The target is the HicB-like antitoxin domain protein from Chroococcales, and the sequence used may be just one domain of it.

Target sequence: MPTLPIFFFNMITYIATIHKDKDSDYGVQFYDFPGCISAGESIEEAKMMAKEALIGHINLMVTDGDVIPTPSTLESILKDKDYQDAVAFTTVEISEAILTNENLYVKNM

Starting nanobody (VHH) sequence: EVKLVESGGGLVQPGGSLRLSCAASGSGSFLFNMGWYRQTPGKQRDLVADINVLGSTRYGDSVKGRFTISRDNTKNTVYLQMNSLKPEDTAVYYCYGLDFIANEYWGQGTQVTVSS

This is the structural model for those sequences.
Amino acid sequence: MPTLPIFFFNMITYIATIHKDKDSDYGVQFYDFPGCISAGESIEEAKMMAKEALIGHINLMVTDGDVIPTPSTLESILKDKDYQDAVAFTTVEISEAILTNENLYVKNM
Amino acid sequence: EVKLVESGGGLVQPGGSLRLSCAASGSGSFLFNMGWYRQTPGKQRDLVADINVLGSTRYGDSVKGRFTISRDNTKNTVYLQMNSLKPEDTAVYYCYGLDFIANEYWGQGTQVTVSS
Repeated sequence: MPTLPIFFFNMITYIATIHKDKDSDYGVQFYDFPGCISAGESIEEAKMMAKEALIGHINLMVTDGDVIPTPSTLESILKDKDYQDAVAFTTVEISEAILTNENLYVKNM
Repeated sequence: EVKLVESGGGLVQPGGSLRLSCAASGSGSFLFNMGWYRQTPGKQRDLVADINVLGSTRYGDSVKGRFTISRDNTKNTVYLQMNSLKPEDTAVYYCYGLDFIANEYWGQGTQVTVSS
């Protein structure tokens, strides 16, 4: 077996909850990011919009110097009554490089 | 592959009752959310009711108070008790489900006809 170095991407996975009222579009929320919301007319659109919403939200948090939370488990999310009416879930993978706030670490050195 | 199998449709007089059942089968077939949509010709499918594994339910406005959804997680089956049926409830009723990662599954539909 060759011993070539392999570049590993460290990815962090956050859970989005999908909700729908009777006449609404699909709404998407992130337990770990209060205020990070999006919507879609279909499940497929909701999944796509969830990723875009989280990336944008995290970029603003990093710019503002906010602490990026670690992902909560599905079990812990579903203990919160505000999330118990979810109709489904999707996951969003984020590169750890964006979450580490590289500018902050460099500045503190 | 997940399959949804409906049963219990048919013809009933106004004021009558029917009970629909839908069983999910296949490898990995436990669905987080299960329920029913109905469709009349020329219209989109409308939510009748659904229920998630935690017991959280939704009902369409026109059926609230008359229909009751329930599920048996050990049988991977959802039930719709339809009481006080009206002619406007006449439709094809589709079993519907979402797995934990939001893949959609539909049954083939069962006809419910409410008529004198």

Residues are numbered sequentially along each chain, not by an antibody scheme. The site centres on the target's strand from Val87 to Thr91 and the loop from Tyr83 to Ala86 that leads into it. Around these lie the helical residues Ile43, Lys47, Leu74 and Leu78, along with Lys20 and Tyr26. All structures and outcomes here are computed by structure prediction, and none is measured in an assay.

The first variant changes the binder's Tyr96→Asn in CDR3, and the predicted effect is positive. The tyrosine only grazes the target's Tyr26 and Ile43, while the asparagine has no consistent contact, and the binder's Glu104 also leaves Ile43. The contacts do not explain the gain. Asn96 is carried into the running best.

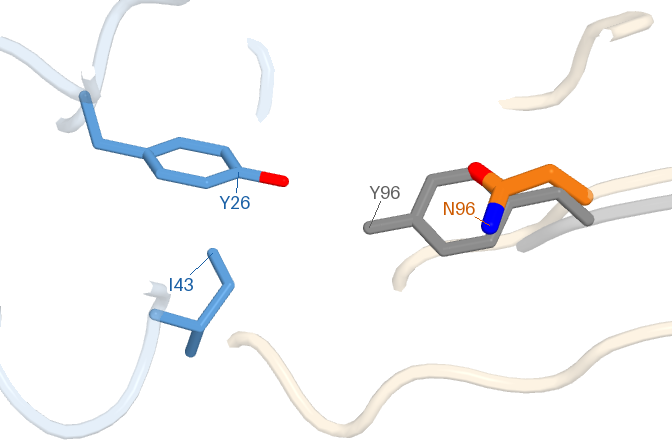
Tyr96→Asn is shown near the target's Tyr26 and Ile43, with the old side chain gray, the new one orange and target residues blue. Only one of the repeated predictions is pictured each time, with dashes for its possible hydrogen bonds; the description keeps to bonds found in a majority of the models.

Combining Phe32→Trp in CDR1, Asp50→Tyr in CDR2 and Ala102→Gly in CDR3 is predicted to be severely damaging, and the complex can no longer be placed reliably. Phe32 had rested on the target's Ala86, Val87 and Phe89, Asp50 had brushed Val87, and Ala102 had leaned on Ile43. Added bulk or a looser CDR3 could be responsible, but the mutations cannot be separated.

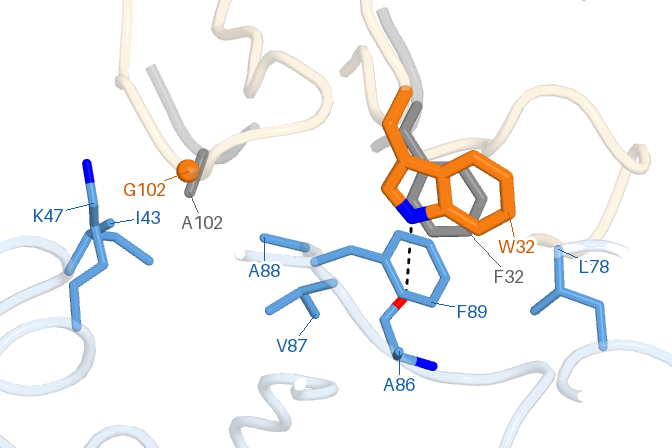
Phe32→Trp and Ala102→Gly are shown with target residues including Ile43, Ala86, Val87 and Phe89.

With Asn33→Ala in CDR1, the modelled interaction gets much weaker. Both side chains sit against the target's Val87, and the binder's Glu104 even gains a hydrogen bond to the target's Tyr26. These contacts leave the drop unexplained, though the asparagine's polar amide may matter.

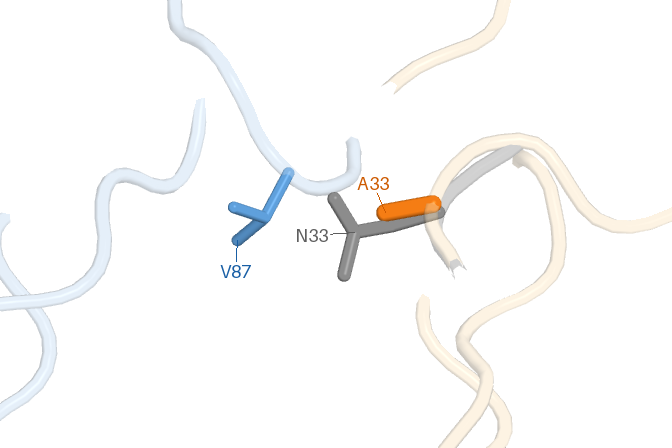
Asn33→Ala is shown beside the target's Val87.

Asn33→Leu, together with Val53→Ile and Leu54→Val in CDR2, is expected to reduce affinity sharply and yields no trustworthy binding mode. Val53 had no lasting target contact, but Asn33 lay on the target's Val87 and Leu54 on Leu78 and Gln84. Another replacement of Asn33 has thus fared poorly, although here it cannot be singled out.

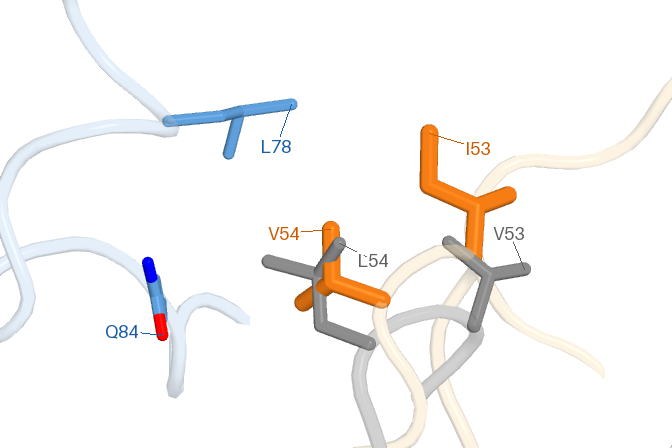
Leu54→Val and Val53→Ile are shown near the target's Leu78 and Gln84.

The next variant joins Phe32→Tyr, Arg58→Asn in CDR2 and Ile101→Asp in CDR3, and is predicted to be advantageous. Tyr32 keeps an aromatic ring on the target's Ala86, Val87 and Phe89, adds Ala88, and hydrogen bonds to the Ala86 backbone. Asn58 gives up the arginine's packing and hydrogen bond at the target's Lys20, but also removes a positive charge from beside that lysine. Asp101 retains the isoleucine's backbone hydrogen bond to Lys47 and adds bonds to Thr90 and Thr91, whose hydroxyls are natural partners for a carboxylate.

Nearby, the backbone pairing with the target's Phe89 passes from the binder's Phe100 to Ala102, which also engages Lys47, while the binder's Leu98 leaves Val87 and Ala88. No mutation can take sole credit, and all three enter the running best.

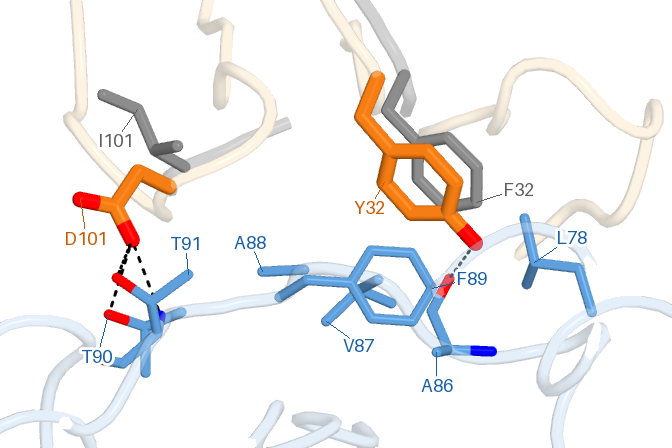
Phe32→Tyr and Ile101→Asp are shown along the target's Ala86 to Thr91.

For Leu98→Phe in CDR3, the predicted effect is negative. The ring keeps the leucine's contact with the target's Ile43 and reaches Ala88, but the binder's Ala102 and Asn103 lose their hydrogen bonds to Lys47. The larger side chain may nudge the loop out of position, so an added contact need not be a net gain.

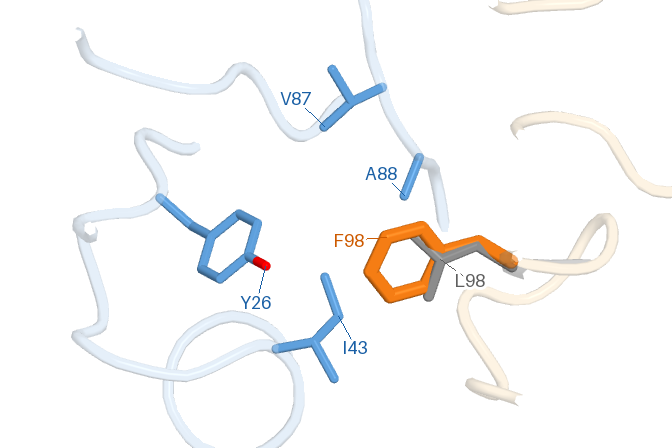
Leu98→Phe is shown with the target's Tyr26, Ile43, Val87 and Ala88.

Tyr32→Gly makes the modelled interaction far weaker, with no dependable placement of the binder. Glycine has nothing to lay across the target's Ala86 to Phe89 and no hydroxyl to offer the Ala86 backbone, and it may also make CDR1 floppier. This single mutation suggests that position 32 is an anchor.

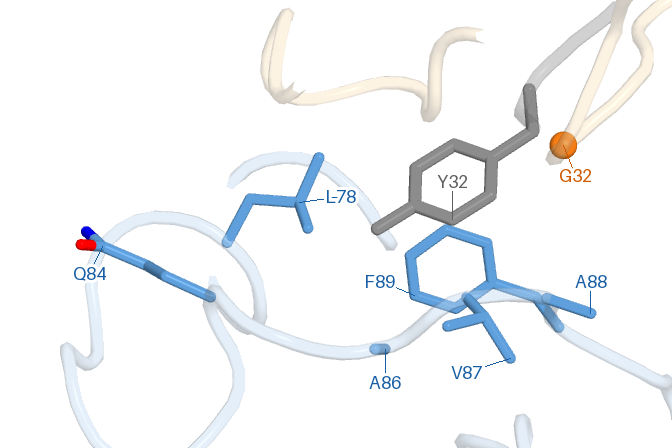
Tyr32→Gly is shown with the target's Leu78, Gln84 and Ala86 to Phe89.

Asp99→Glu in CDR3 is predicted to be tolerated, with essentially no change. The aspartate skims the target's Phe89 and the glutamate skims Ala88. The binder's Leu98 and Phe100 regain contacts with the strand while Tyr32 loses its hold on Ala86 and Ala88, an apparently even trade. The running best keeps Asp99.

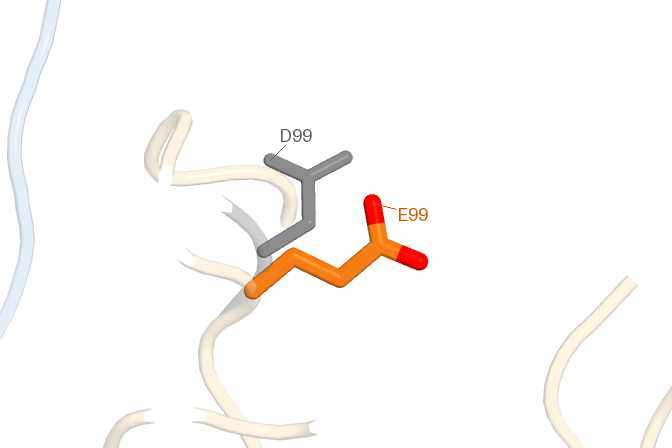
Asp99→Glu is shown with no target residue near enough to draw.

Tyr32→Leu, Asn52→Ser in CDR2 and Leu98→Phe together have a strongly negative predicted effect, and no credible complex emerges. Leucine lacks the tyrosine's ring and hydroxyl, and serine may be too short to reproduce Asn52's hydrogen bonds to the backbone of the target's Gln84 and Ala86. Phe98, at the Ile43 contact, was already unfavorable alone, but each mutation's share is unknown.

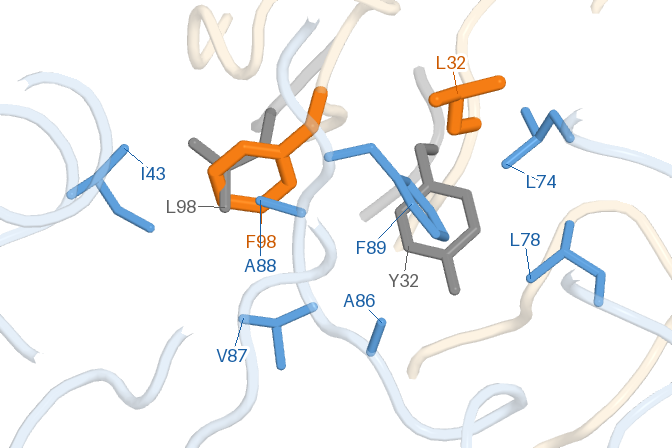
Tyr32→Leu and Leu98→Phe are shown with target residues including Ile43 and Ala86 to Phe89.

Asp101→Tyr leaves the predicted affinity about where it was. The hydrogen bonds to the target's Lys47, Thr90 and Thr91 disappear, and the tyrosine makes only glancing contact with Lys47 and Phe89. The binder's Tyr32 also slips off Ala86 and Ala88. New packing, by the binder's Leu47 on Lys20 and Leu98 on Val87 and Ala88, may compensate. Asp101 stays, though it is evidently not the only workable choice.

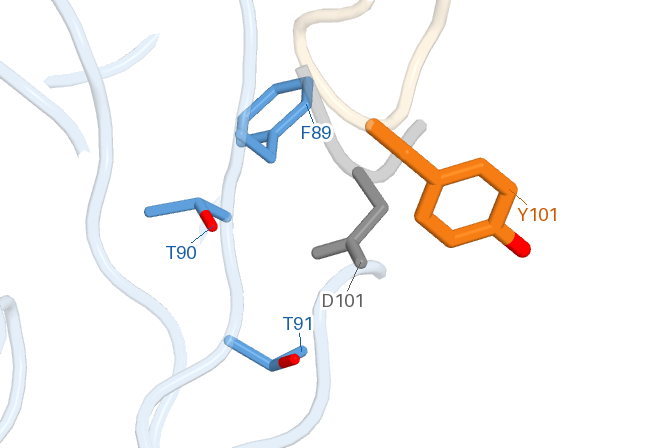
Asp101→Tyr is shown beside the target's Phe89, Thr90 and Thr91.

Leu54→Phe is expected to enhance affinity. In the running best the leucine touches only the target's Gln84, whereas phenylalanine spans Gln84 and Leu78. The binder's Phe100 also settles on Leu78 and Asp101 on Thr91, although Asp101 and Asn103 lose hydrogen bonds to Lys47. Covering the hydrophobic Leu78 with aromatic rings plausibly outweighs that loss, and Phe54 is carried forward.

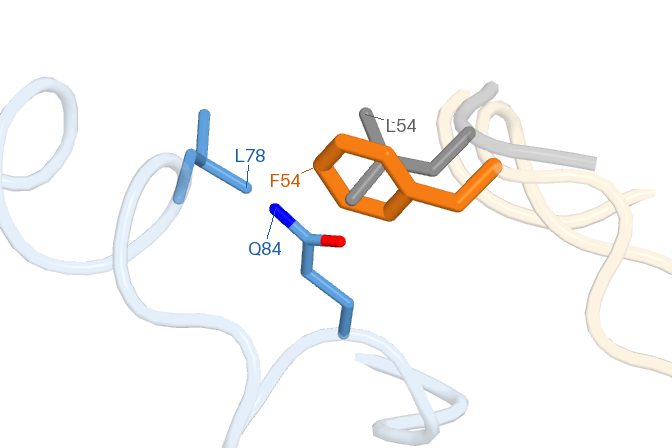
Leu54→Phe is shown against the target's Leu78 and Gln84.

Reverting with Asp101→Ile is predicted to be highly damaging. Isoleucine's side chain cannot hydrogen bond to the target's Thr90 and Thr91, and it hardly meets Lys47 and Phe89. The binder's Phe100 moves from Leu74 and Leu78 to Phe89, and Asn33 loses a hydrogen bond to the Val87 backbone. Since tyrosine was tolerated in the earlier background, the cost may lie in this wider rearrangement as well as the missing threonine bonds.

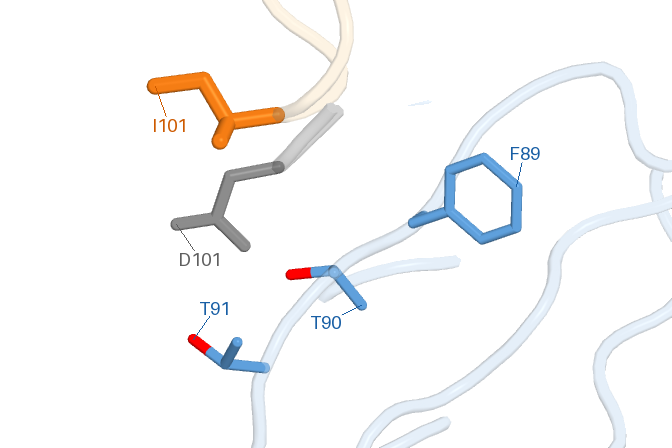
Asp101→Ile is shown beside the target's Phe89, Thr90 and Thr91.

After Phe54→Ser, the modelled interaction gets much weaker. The small polar side chain loses the target's Leu78 and scarcely reaches Gln84. The binder's Phe100 also comes off Leu74 and Leu78, and Asp101 stops packing on Thr91, despite recovering its bond to Lys47. The ring at position 54 seems to support a whole hydrophobic cluster.

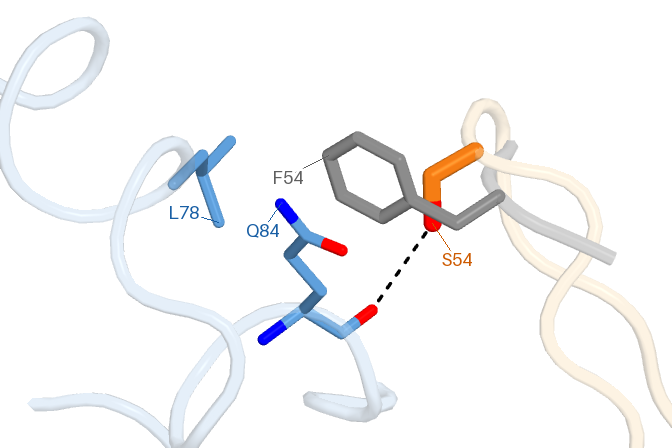
Phe54→Ser is shown near the target's Leu78 and Gln84.

Phe54→Val is also expected to reduce affinity, though less steeply. Valine holds on to the target's Gln84, but neither it nor the binder's Phe100 contacts Leu78, and the binder's Tyr37 loses a hydrogen bond to Tyr26. The bonds to Lys47 return without rescuing the design. The results for serine, valine, leucine and phenylalanine fit a preference for hydrophobic bulk long enough to reach Leu78.

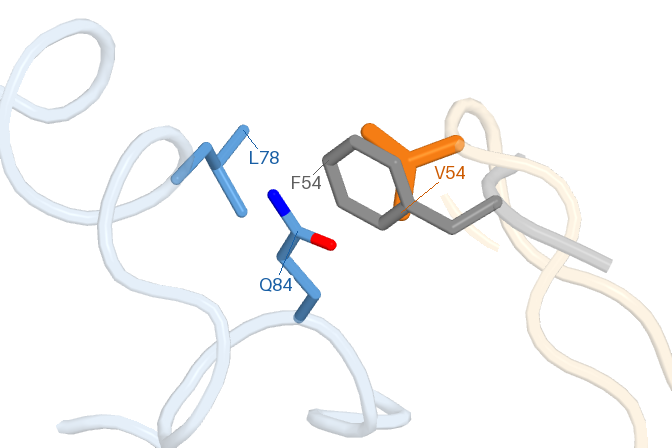
Phe54→Val is shown near the target's Leu78 and Gln84.

The predicted effect of Leu98→Arg is strongly negative, and the binder finds no convincing position. A compact hydrophobic contact with the target's Ile43 is exchanged for a long, charged side chain that is probably costly to bury. Together with the phenylalanine result, this suggests limits on both size and polarity here.

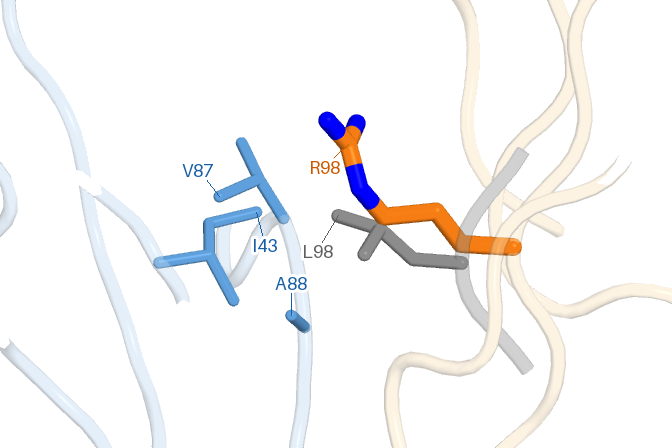
Leu98→Arg is shown with the target's Ile43, Val87 and Ala88.

A variant with Tyr32→Trp, Ser56→Tyr in CDR2 and Leu98→Phe is predicted to be very damaging. Trp32 still bonds to the target's Ala86 backbone but trades Val87 and Ala88 for Leu78. Tyr56 adds Gln84 to the serine's contact with Asp85, and Phe98 adds Ala88 to Ile43. Meanwhile, the binder's Asn33 loses its bond to Val87, Phe100 leaves Leu78, and Asp101 no longer packs on Thr91. The larger rings may collectively crowd out better contacts.

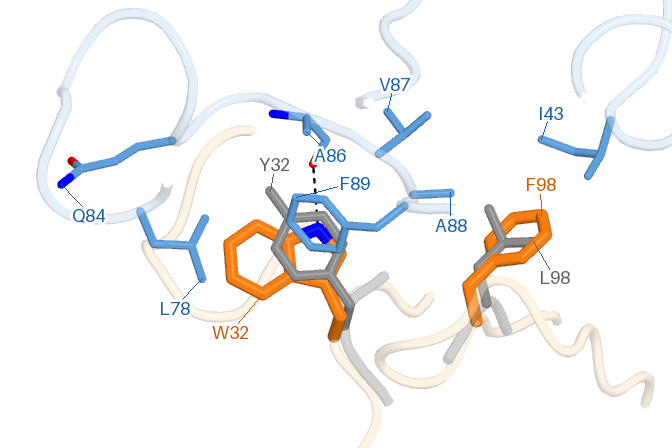
Tyr32→Trp and Leu98→Phe are shown with target residues including Ile43, Leu78 and Ala86 to Phe89.

With Tyr32→Asn, Phe54→His and Phe100→Asn in CDR3, predicted affinity falls steeply and the binding mode becomes uncertain. The original rings covered the target's Ala86 to Phe89, Leu78 and Gln84, and Leu74 and Leu78, respectively. More polar replacements probably suit this largely hydrophobic surface poorly, though their individual effects are unresolved.

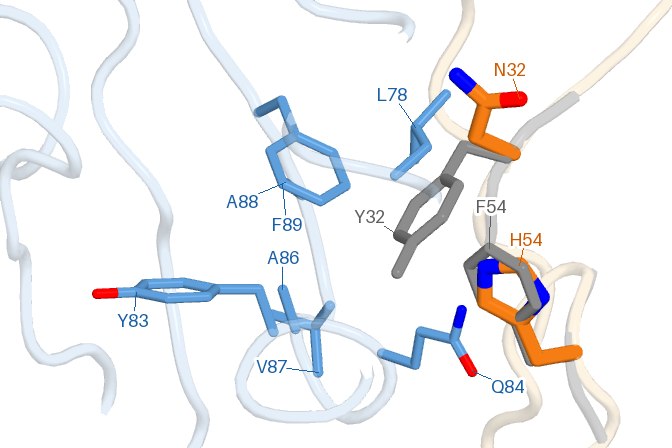
Tyr32→Asn and Phe54→His are laid onto the earlier design's pose, near target residues including Leu78, Gln84 and Ala86 to Phe89.

Tyr32→Asp alone is predicted to be severely damaging, again without a reliable complex. Aspartate cannot cover the target's Ala86 to Phe89 as the ring does, and it brings a charge to a nonpolar patch. As with glycine, losing the aromatic anchor is the likely cause.

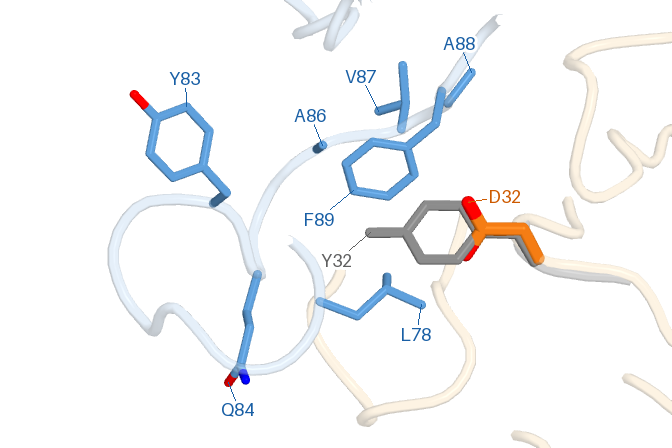
Tyr32→Asp is laid onto the earlier design's pose, near target residues including Leu78 and Ala86 to Phe89.

The best design overall carries Phe32→Tyr, Leu54→Phe, Arg58→Asn, Tyr96→Asn and Ile101→Asp. Its modelled interaction is much stronger than the starting nanobody's, and its interface is predicted with confidence.

Best design sequence: EVKLVESGGGLVQPGGSLRLSCAASGSGSFLYNMGWYRQTPGKQRDLVADINVFGSTNYGDSVKGRFTISRDNTKNTVYLQMNSLKPEDTAVYYCNGLDFDANEYWGQGTQVTVSS

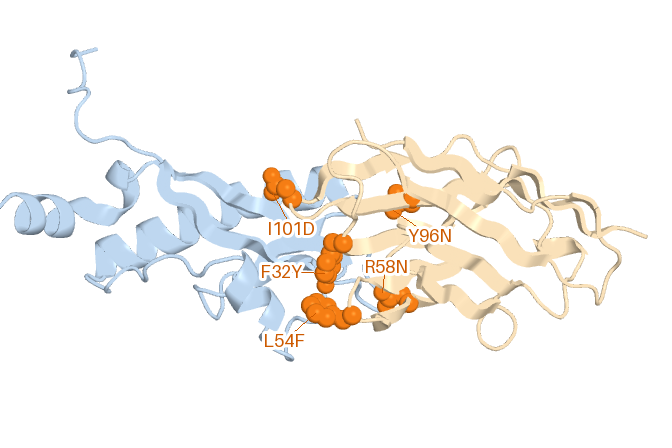
The whole final complex is shown with the target pale blue, the binder pale orange and the side chains that differ from the start as orange spheres.

Against this target, the predictions favor aromatic packing bordered by hydrogen bonds. The binder's position 32 wants a ring, tyrosine in the best design, over the target's Ala86 to Phe89. Position 54 wants a large hydrophobic side chain, which as phenylalanine joins Phe100 in covering the target's Leu78, with Phe100 also reaching Leu74. Leucine suits position 98 against Ile43. Asn33 is worth keeping beside Val87, and Asp101 suits Thr90 and Thr91, although tyrosine was tolerated there in one background. The binder's Asn52 and Ala102 bond to the target's backbone, but neither was tested alone.

The predictions argue against glycine or aspartate at position 32, alanine at 33, short side chains at 54, bulkier or charged ones at 98, and a return to isoleucine at 101.